# Designing a minibinder against a periplasmic heavy metal sensor

Target, a periplasmic heavy metal sensor from Bacteroidales: MKLQKMILSLIMAMVIAIPGYAQEKQNIDRKEWFKELRQYKHSFLAKELELTKEQEAKFFPIYDEMDDALWKVNRETRGLERKIAKADGKVSDLEYEKAAEAMFETKSKEGAIEKQYFAKLKSVLTPKQLFQLKRAERKFTDKLMKEHSKARAAKK

Starting binder, 67 residues: MTREEYLAKATDELEKKLKKIKKLEKNAIFRLDVGDLEFAAKVEPDGDVYKVYLYDGYNIYFFKLEV

The predicted pose of the binder on its target:
Amino acid sequence: MKLQKMILSLIMAMVIAIPGYAQEKQNIDRKEWFKELRQYKHSFLAKELELTKEQEAKFFPIYDEMDDALWKVNRETRGLERKIAKADGKVSDLEYEKAAEAMFETKSKEGAIEKQYFAKLKSVLTPKQLFQLKRAERKFTDKLMKEHSKARAAKK
Amino acid sequence: MTREEYLAKATDELEKKLKKIKKLEKNAIFRLDVGDLEFAAKVEPDGDVYKVYLYDGYNIYFFKLEV
Repeated sequence: MKLQKMILSLIMAMVIAIPGYAQEKQNIDRKEWFKELRQYKHSFLAKELELTKEQEAKFFPIYDEMDDALWKVNRETRGLERKIAKADGKVSDLEYEKAAEAMFETKSKEGAIEKQYFAKLKSVLTPKQLFQLKRAERKFTDKLMKEHSKARAAKK
Repeated sequence: MTREEYLAKATDELEKKLKKIKKLEKNAIFRLDVGDLEFAAKVEPDGDVYKVYLYDGYNIYFFKLEV
């Protein structure tokens, strides 16, 4: 896999002088890179939830769709939070109230999305796996944070 | 803009910053502005590559980057 990527990079270098080719090639590499990012998380969740191969094939398309929908809702809240932080205290009481309402509404939207996808996941996962999904996601985040702390501690 | 596009642009911006640094020898945190979002990246040198922990405000992503 890594050697094949290096060979593809050499081919891309040969076409870099053609801007359209270089831009298209970079887009392809980024698309493949994003798939590998998702596969990293998929491999962790599959192991943590003890998914069968059949479950993997059915679960992850549904899971990724739900995750993208949740990301989209949270993106709006993050943009609003940043806008208010940039205002540096020049925010009216009404603006604060509307922002707070949007944040609470985001939590409600997240719950509705998860509830909608829960119905789809019931046809794929066992009840135990369904119950453990949130914990498995939290473990994934903790794994990355632990590797971060472990690397820092090892340097000391 | 999609999540994939945000992440790709954040990674491109990080690569630009790392190329300006001849060689990053210590762990460092970079802030990356992409559209209406701010990302944070912790970068750890690891031989000939960098370990990257990218945070988009909602998720954390891990990958290795050759620069």

The site was helical. The binder's first helix lay against target Arg30, Trp33, Phe34 and Trp71, while its strands and loops reached target Arg75, Arg82, Leu144 and His148. Every structure here, and every gain, loss or tie, is a computational estimate rather than a measurement. Each mutant was built on, and compared with, the best binder so far, called the working design.

## Charged contacts around the site

In D12V+E38V+K42R+D56E, the original residues had touched target Arg30, Arg82, His148 and Trp71, respectively. Predicted association was on par with the starting binder, which remained the working design. Val12 gave up a salt bridge to target Arg30 and Glu56 gained one to target Arg78, so the changes may have offset each other.

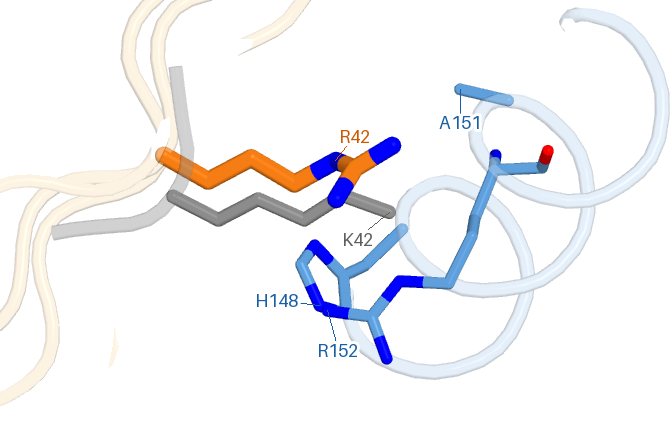
K42R near target His148, Ala151 and Arg152, with the old side chain gray, the new one orange and target residues blue. The close-ups each come from a single predicted structure, whose polar contacts are dashed; the text counts only contacts that most of the models share.

R3V+D33Q+E44H+F62Y replaced Arg3, paired with target Asp67 and Asp68; Asp33, paired with target Arg82; Glu44, which grazed target His148; and Phe62, against target Leu144. It was classed as neutral for predicted affinity and set aside. Those salt bridges vanished, though Val3 still met target Trp71. The pose shifted and Tyr62 reached target residues 16 to 18, perhaps compensating.

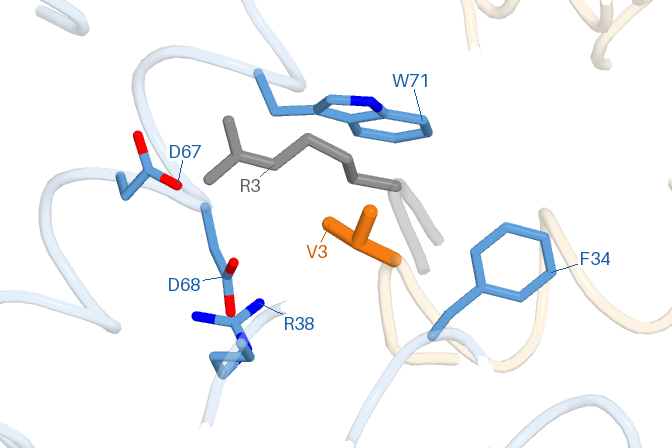
R3V with target Phe34, Arg38, Asp67, Asp68 and Trp71.

## The binder's loops and second strand

N27V altered a loop residue with no steady hold on the target. The modelled mutant appeared to bind more strongly and became the working design. Val27 only brushed target Ala151, but the binder shifted, bringing its Tyr53 onto target Leu144 and its Asn59 into a hydrogen bond with target Lys41. The benefit may have been indirect.

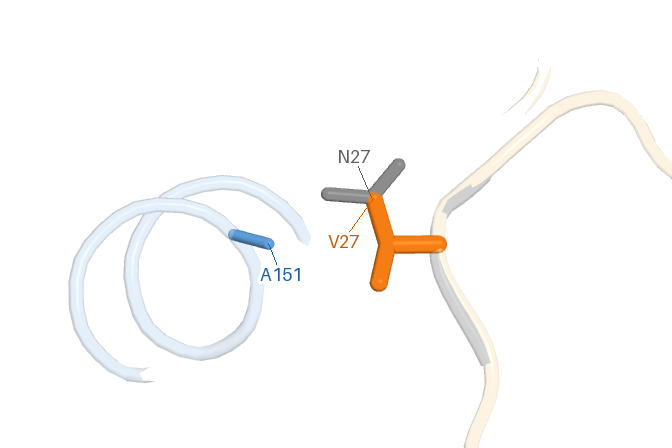
N27V beside target Ala151, with the old binder laid onto the new pose.

K42E+D56R+N59Q+K64E changed residues touching target His148 (Lys42), Trp71 and Arg78 (Asp56), and Lys41 (Asn59), along with the unengaged Lys64. This mutant was expected to bind far less tightly and was dropped. No reliable binding arrangement emerged. Arg56 might have been repelled by target Arg78, but no mutation was isolated.

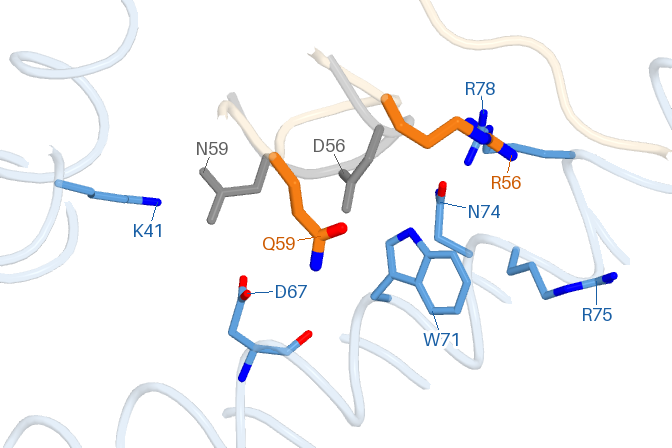
D56R and N59Q laid onto the earlier design's pose, near target Lys41, Trp71 and Arg78.

E38L replaced a glutamate that lay against target Arg82 and hydrogen-bonded to Arg78 through backbone. Predicted association was strongly disfavored, with no dependable pose, and Glu38 stayed. Lost charge alone was a poor explanation, since valine had been tolerated here among other mutations. The contacts left the cause open.

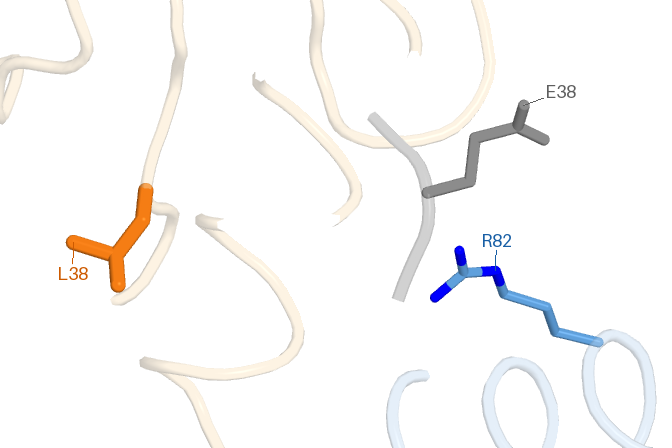
E38L laid onto the earlier design's pose, beside target Arg82.

## Around target Trp71 and His148

Y6F removed the hydroxyl from a tyrosine that rested on target Trp71 and Arg75 and hydrogen-bonded to the latter. The mutation was classed as lowering predicted affinity and was rejected. Phe6 kept only the tryptophan contact, suggesting that the hydroxyl helped hold the arginine.

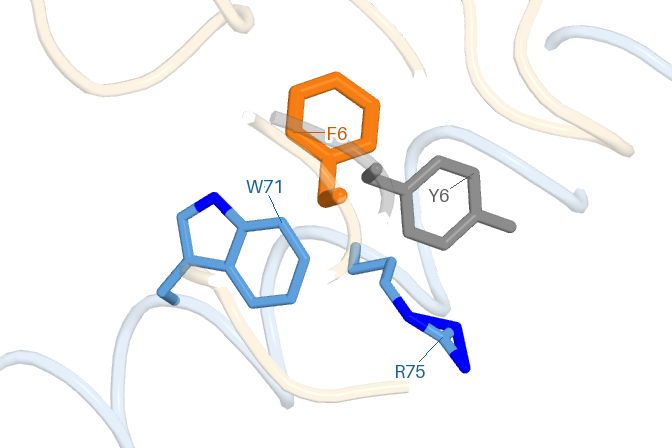
Y6F with target Trp71 and Arg75.

K42T shortened a lysine that lay against target His148. In the model this appeared a far stronger binder, and it became the working design. Thr42 met target Arg152, and the shifted pose brought binder Val27, Ile29 and Glu44 onto target Lys155, Arg152 and Ala151, respectively. Removing a long, positive side chain probably let the sheet settle against this basic stretch of helix.

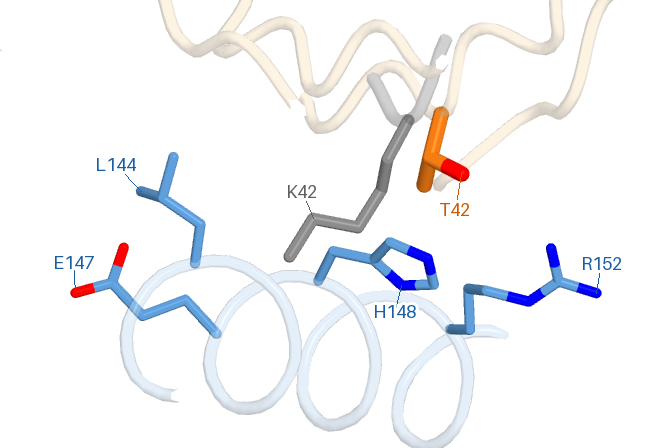
K42T with target Leu144, Glu147, His148 and Arg152.

Y53F+Y58R changed Tyr53, on target Glu147 and His148, and Tyr58, on target Asn74. It was predicted to bind about as tightly as the working design and was not kept. Arg58 formed a salt bridge with target Asp67, but binder Leu7 and Thr11 left target Trp33, possibly an even trade.

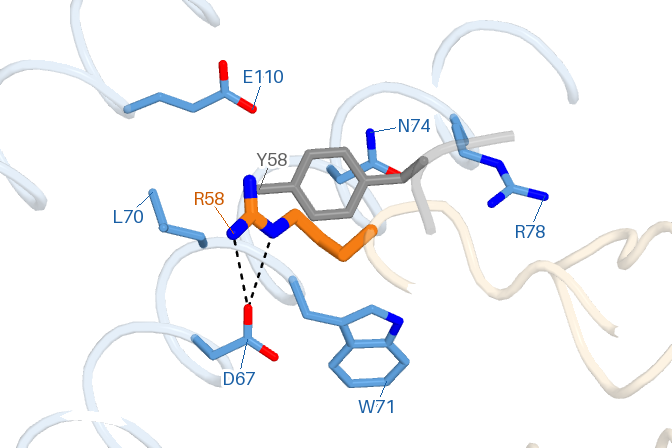
Y58R with target Asp67, Leu70, Trp71, Asn74, Arg78 and Glu110.

I29E+Y53F+Y55W+I60L involved Ile29, on target Arg152; Tyr53, on target Glu147 and His148; the unengaged Tyr55; and Ile60, on target Leu144, Met145 and His148. Computed association was favored, and all four were carried forward. Glu29 formed salt bridges with target Arg152 and Lys155, Phe53 added target Ala151, Trp55 grazed target Met145, and Leu60 retained its neighbors. Charge pairing plausibly helped, though the credit belonged to the group.

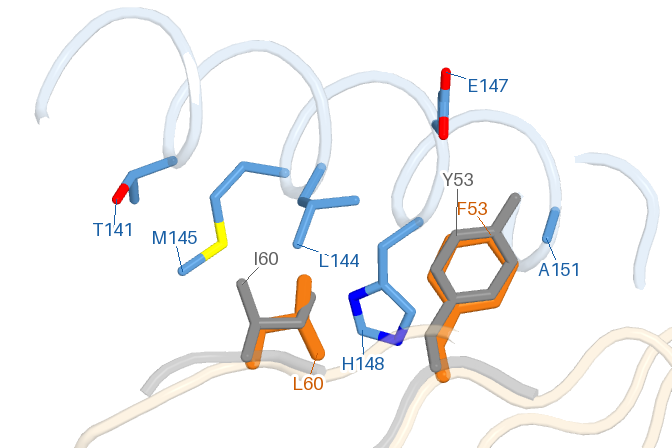
I60L and Y53F with target Leu144, Met145, Glu147, His148 and Ala151.

## The binder's first helix and its neighbors

E15A+D36R+Y58V+N59V replaced Asp36, salt-bridged to target Arg75; Tyr58, which touched target Trp71 and hydrogen-bonded to Asn74; and Glu15 and Asn59, then making little or no contact. Predicted affinity fell sharply, and the mutant was discarded. The salt bridge and hydrogen bond disappeared, and the binder moved. Placing Arg36 near target Arg82 while removing the ring at 58 may have loosened this region.

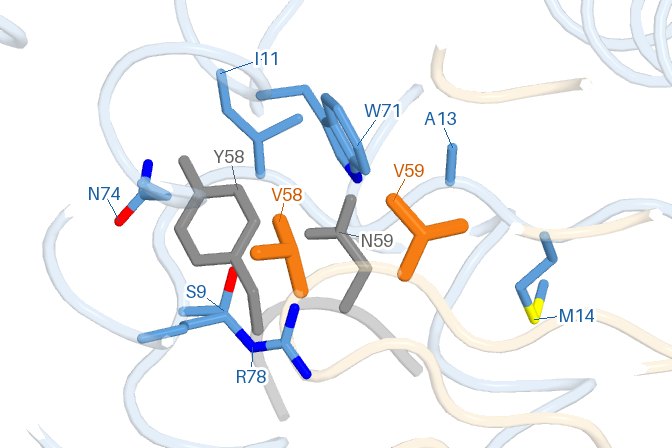
Y58V and N59V with target residues including Ala13, Trp71, Asn74 and Arg78.

Y6D+A8F+L37I+Y61F changed residues touching target Trp71 and Arg75 (Tyr6), Arg30 (Ala8), Arg75 and Arg78 (Leu37), and Leu37 (Tyr61). The modelled binder appeared far weaker and was not adopted. Asp6 formed a salt bridge with target Arg75, but Phe61 disengaged, and binder Thr11 and Phe62 lost their aromatic partners. The new charge pair apparently could not make up for poorer packing.

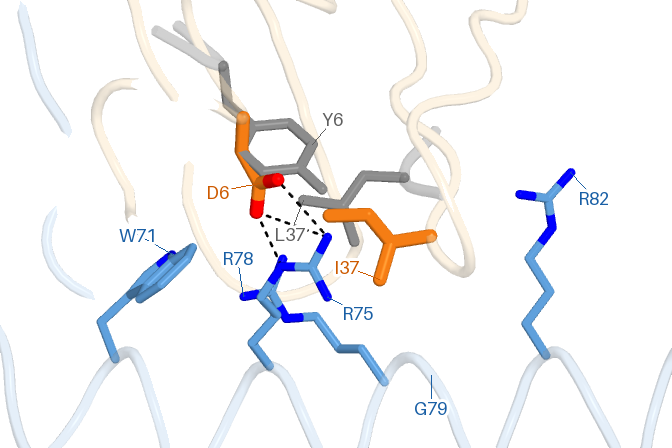
L37I and Y6D with target Trp71, Arg75, Arg78, Gly79 and Arg82.

T11V+F62L replaced Thr11, against target Trp33, and Phe62, against target Tyr40. Tighter binding was predicted, and the pair entered the working design. Val11 touched both Trp33 and Arg30 of the target, while Leu62 met target Leu144. Valine resembles threonine in shape but lacks its hydroxyl, which may suit an indole neighbor, though either mutation could have supplied the gain.

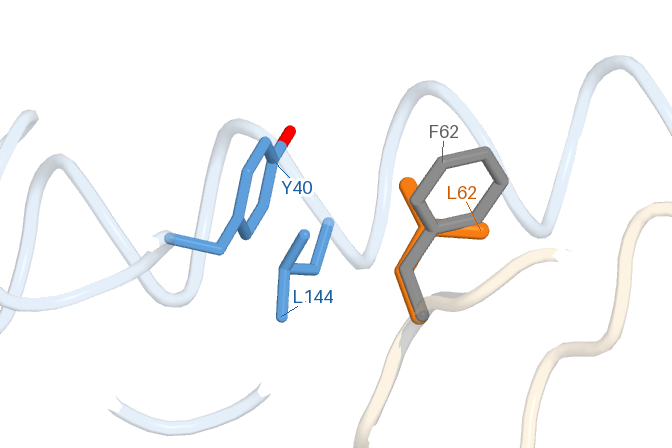
F62L with target Tyr40 and Leu144.

R3K exchanged the arginine that paired with target Asp67 and Asp68 and leaned on Trp71. Computed association matched the working design, so arginine stayed. Lys3 kept the Asp67 and Trp71 contacts, suggesting that the bridge to Asp68 added little.

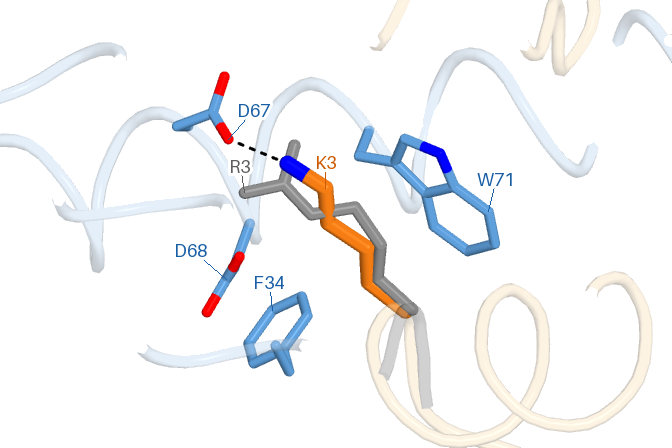
R3K with target Phe34, Asp67, Asp68 and Trp71.

R3G+L7T+D36W+Y61G replaced that same Arg3, together with Leu7, on target Trp33 and Phe34; Asp36, paired with target Arg75; and Tyr61, on target Leu37. It was classed as greatly reducing predicted affinity and was dropped. The salt bridges were lost, Thr7 made no steady contact, and the glycines scarcely reached the target. Trp36 found target Lys83, but too much packing and charge pairing had probably gone.

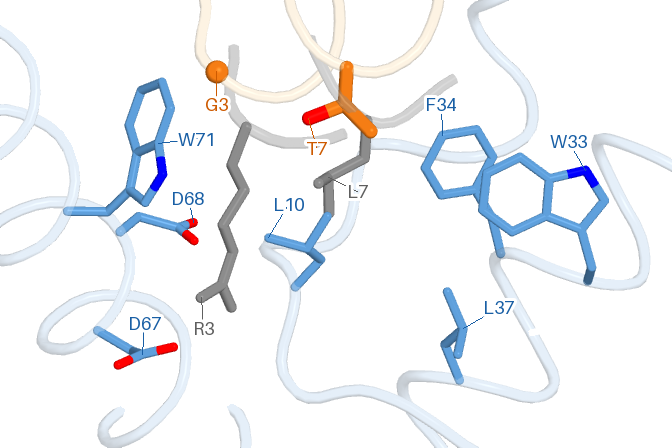
R3G and L7T with target Trp33, Phe34, Asp67, Asp68 and Trp71.

## The sheet and the target's last helix

V27Q changed a valine now resting on target Ala151 and Lys155. The modelled mutant appeared weaker, so valine was retained. Gln27 lost the alanine contact, and binder Glu29 lost its bridge to target Lys155. With asparagine also having trailed valine, this position seemed to prefer a compact nonpolar side chain.

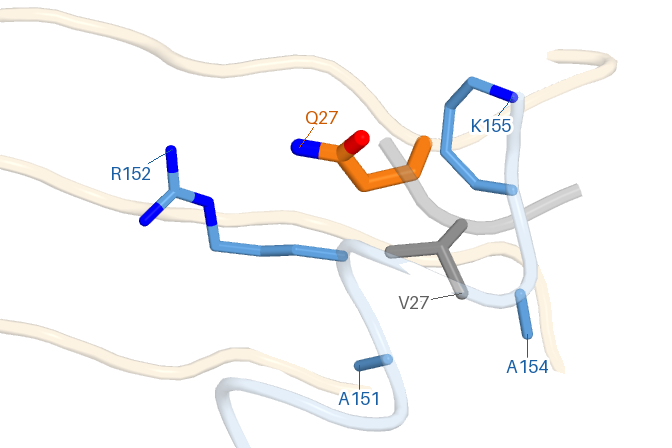
V27Q with target Ala151, Arg152, Ala154 and Lys155.

L60M altered the leucine against target Leu144, Met145 and His148. Binding was expected to be about as tight as before, and leucine stayed. Met60 touched the same residues, suggesting that this patch accepted more than one hydrophobic shape.

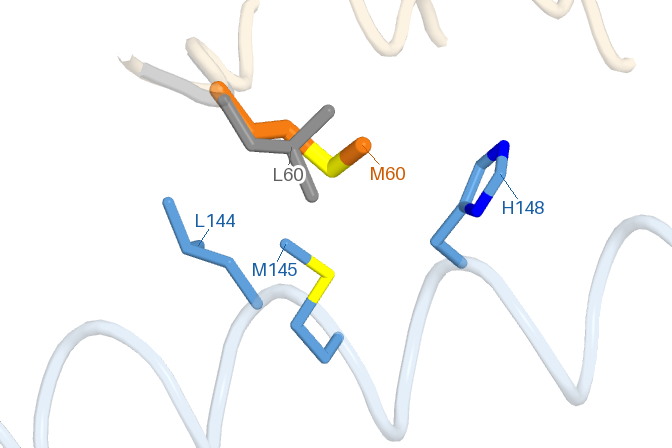
L60M with target Leu144, Met145 and His148.

A40S added a hydroxyl to a strand residue with no steady target contact. Predicted association was on par with the working design, and the mutation was not kept. Ser40 also remained out of contact, which probably explained the indifference.

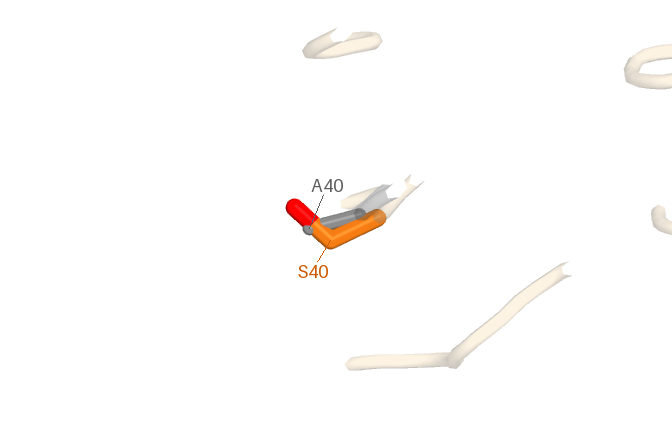
A40S, with no target residue close enough to be drawn.

## What the target wants from a binder

The best design carried T11V+N27V+I29E+K42T+Y53F+Y55W+I60L+F62L. It was predicted to bind far better than the starting binder, with a confidently modelled interface.

Final binder: MTREEYLAKAVDELEKKLKKIKKLEKVAEFRLDVGDLEFAATVEPDGDVYKVFLWDGYNLYLFKLEV

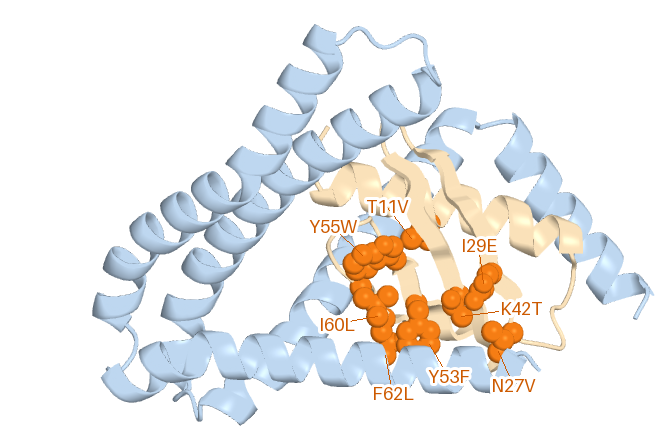
The final complex, with the target pale blue, the binder pale orange and side chains that differ from the start as orange spheres.

Along the target's last helix, the predictions favor a compact nonpolar residue at binder position 27 and a short, uncharged one at 42, where threonine ended up hydrogen-bonded to target His148. They also favor tyrosine at 6, against target Trp71 and Arg75. Each of these preferences rests on a single mutation tested alone.

Evidence from grouped mutations is less direct. It favors hydrophobic side chains at binder positions 7 and 11 against target Trp33, and at 53, 60 and 62 along target Leu144 to Ala151. It also supports an aromatic residue at 61 and acids at 29 and 36, facing target Arg152, Lys155 and Arg75. Position 3 accepts arginine or lysine, 60 leucine or methionine, and 40 alanine or serine.

The predictions argue against polar amides at 27, phenylalanine at 6 and leucine at 38. More tentatively, they discourage positive charge facing the target's arginines and shrinking several packed side chains at once.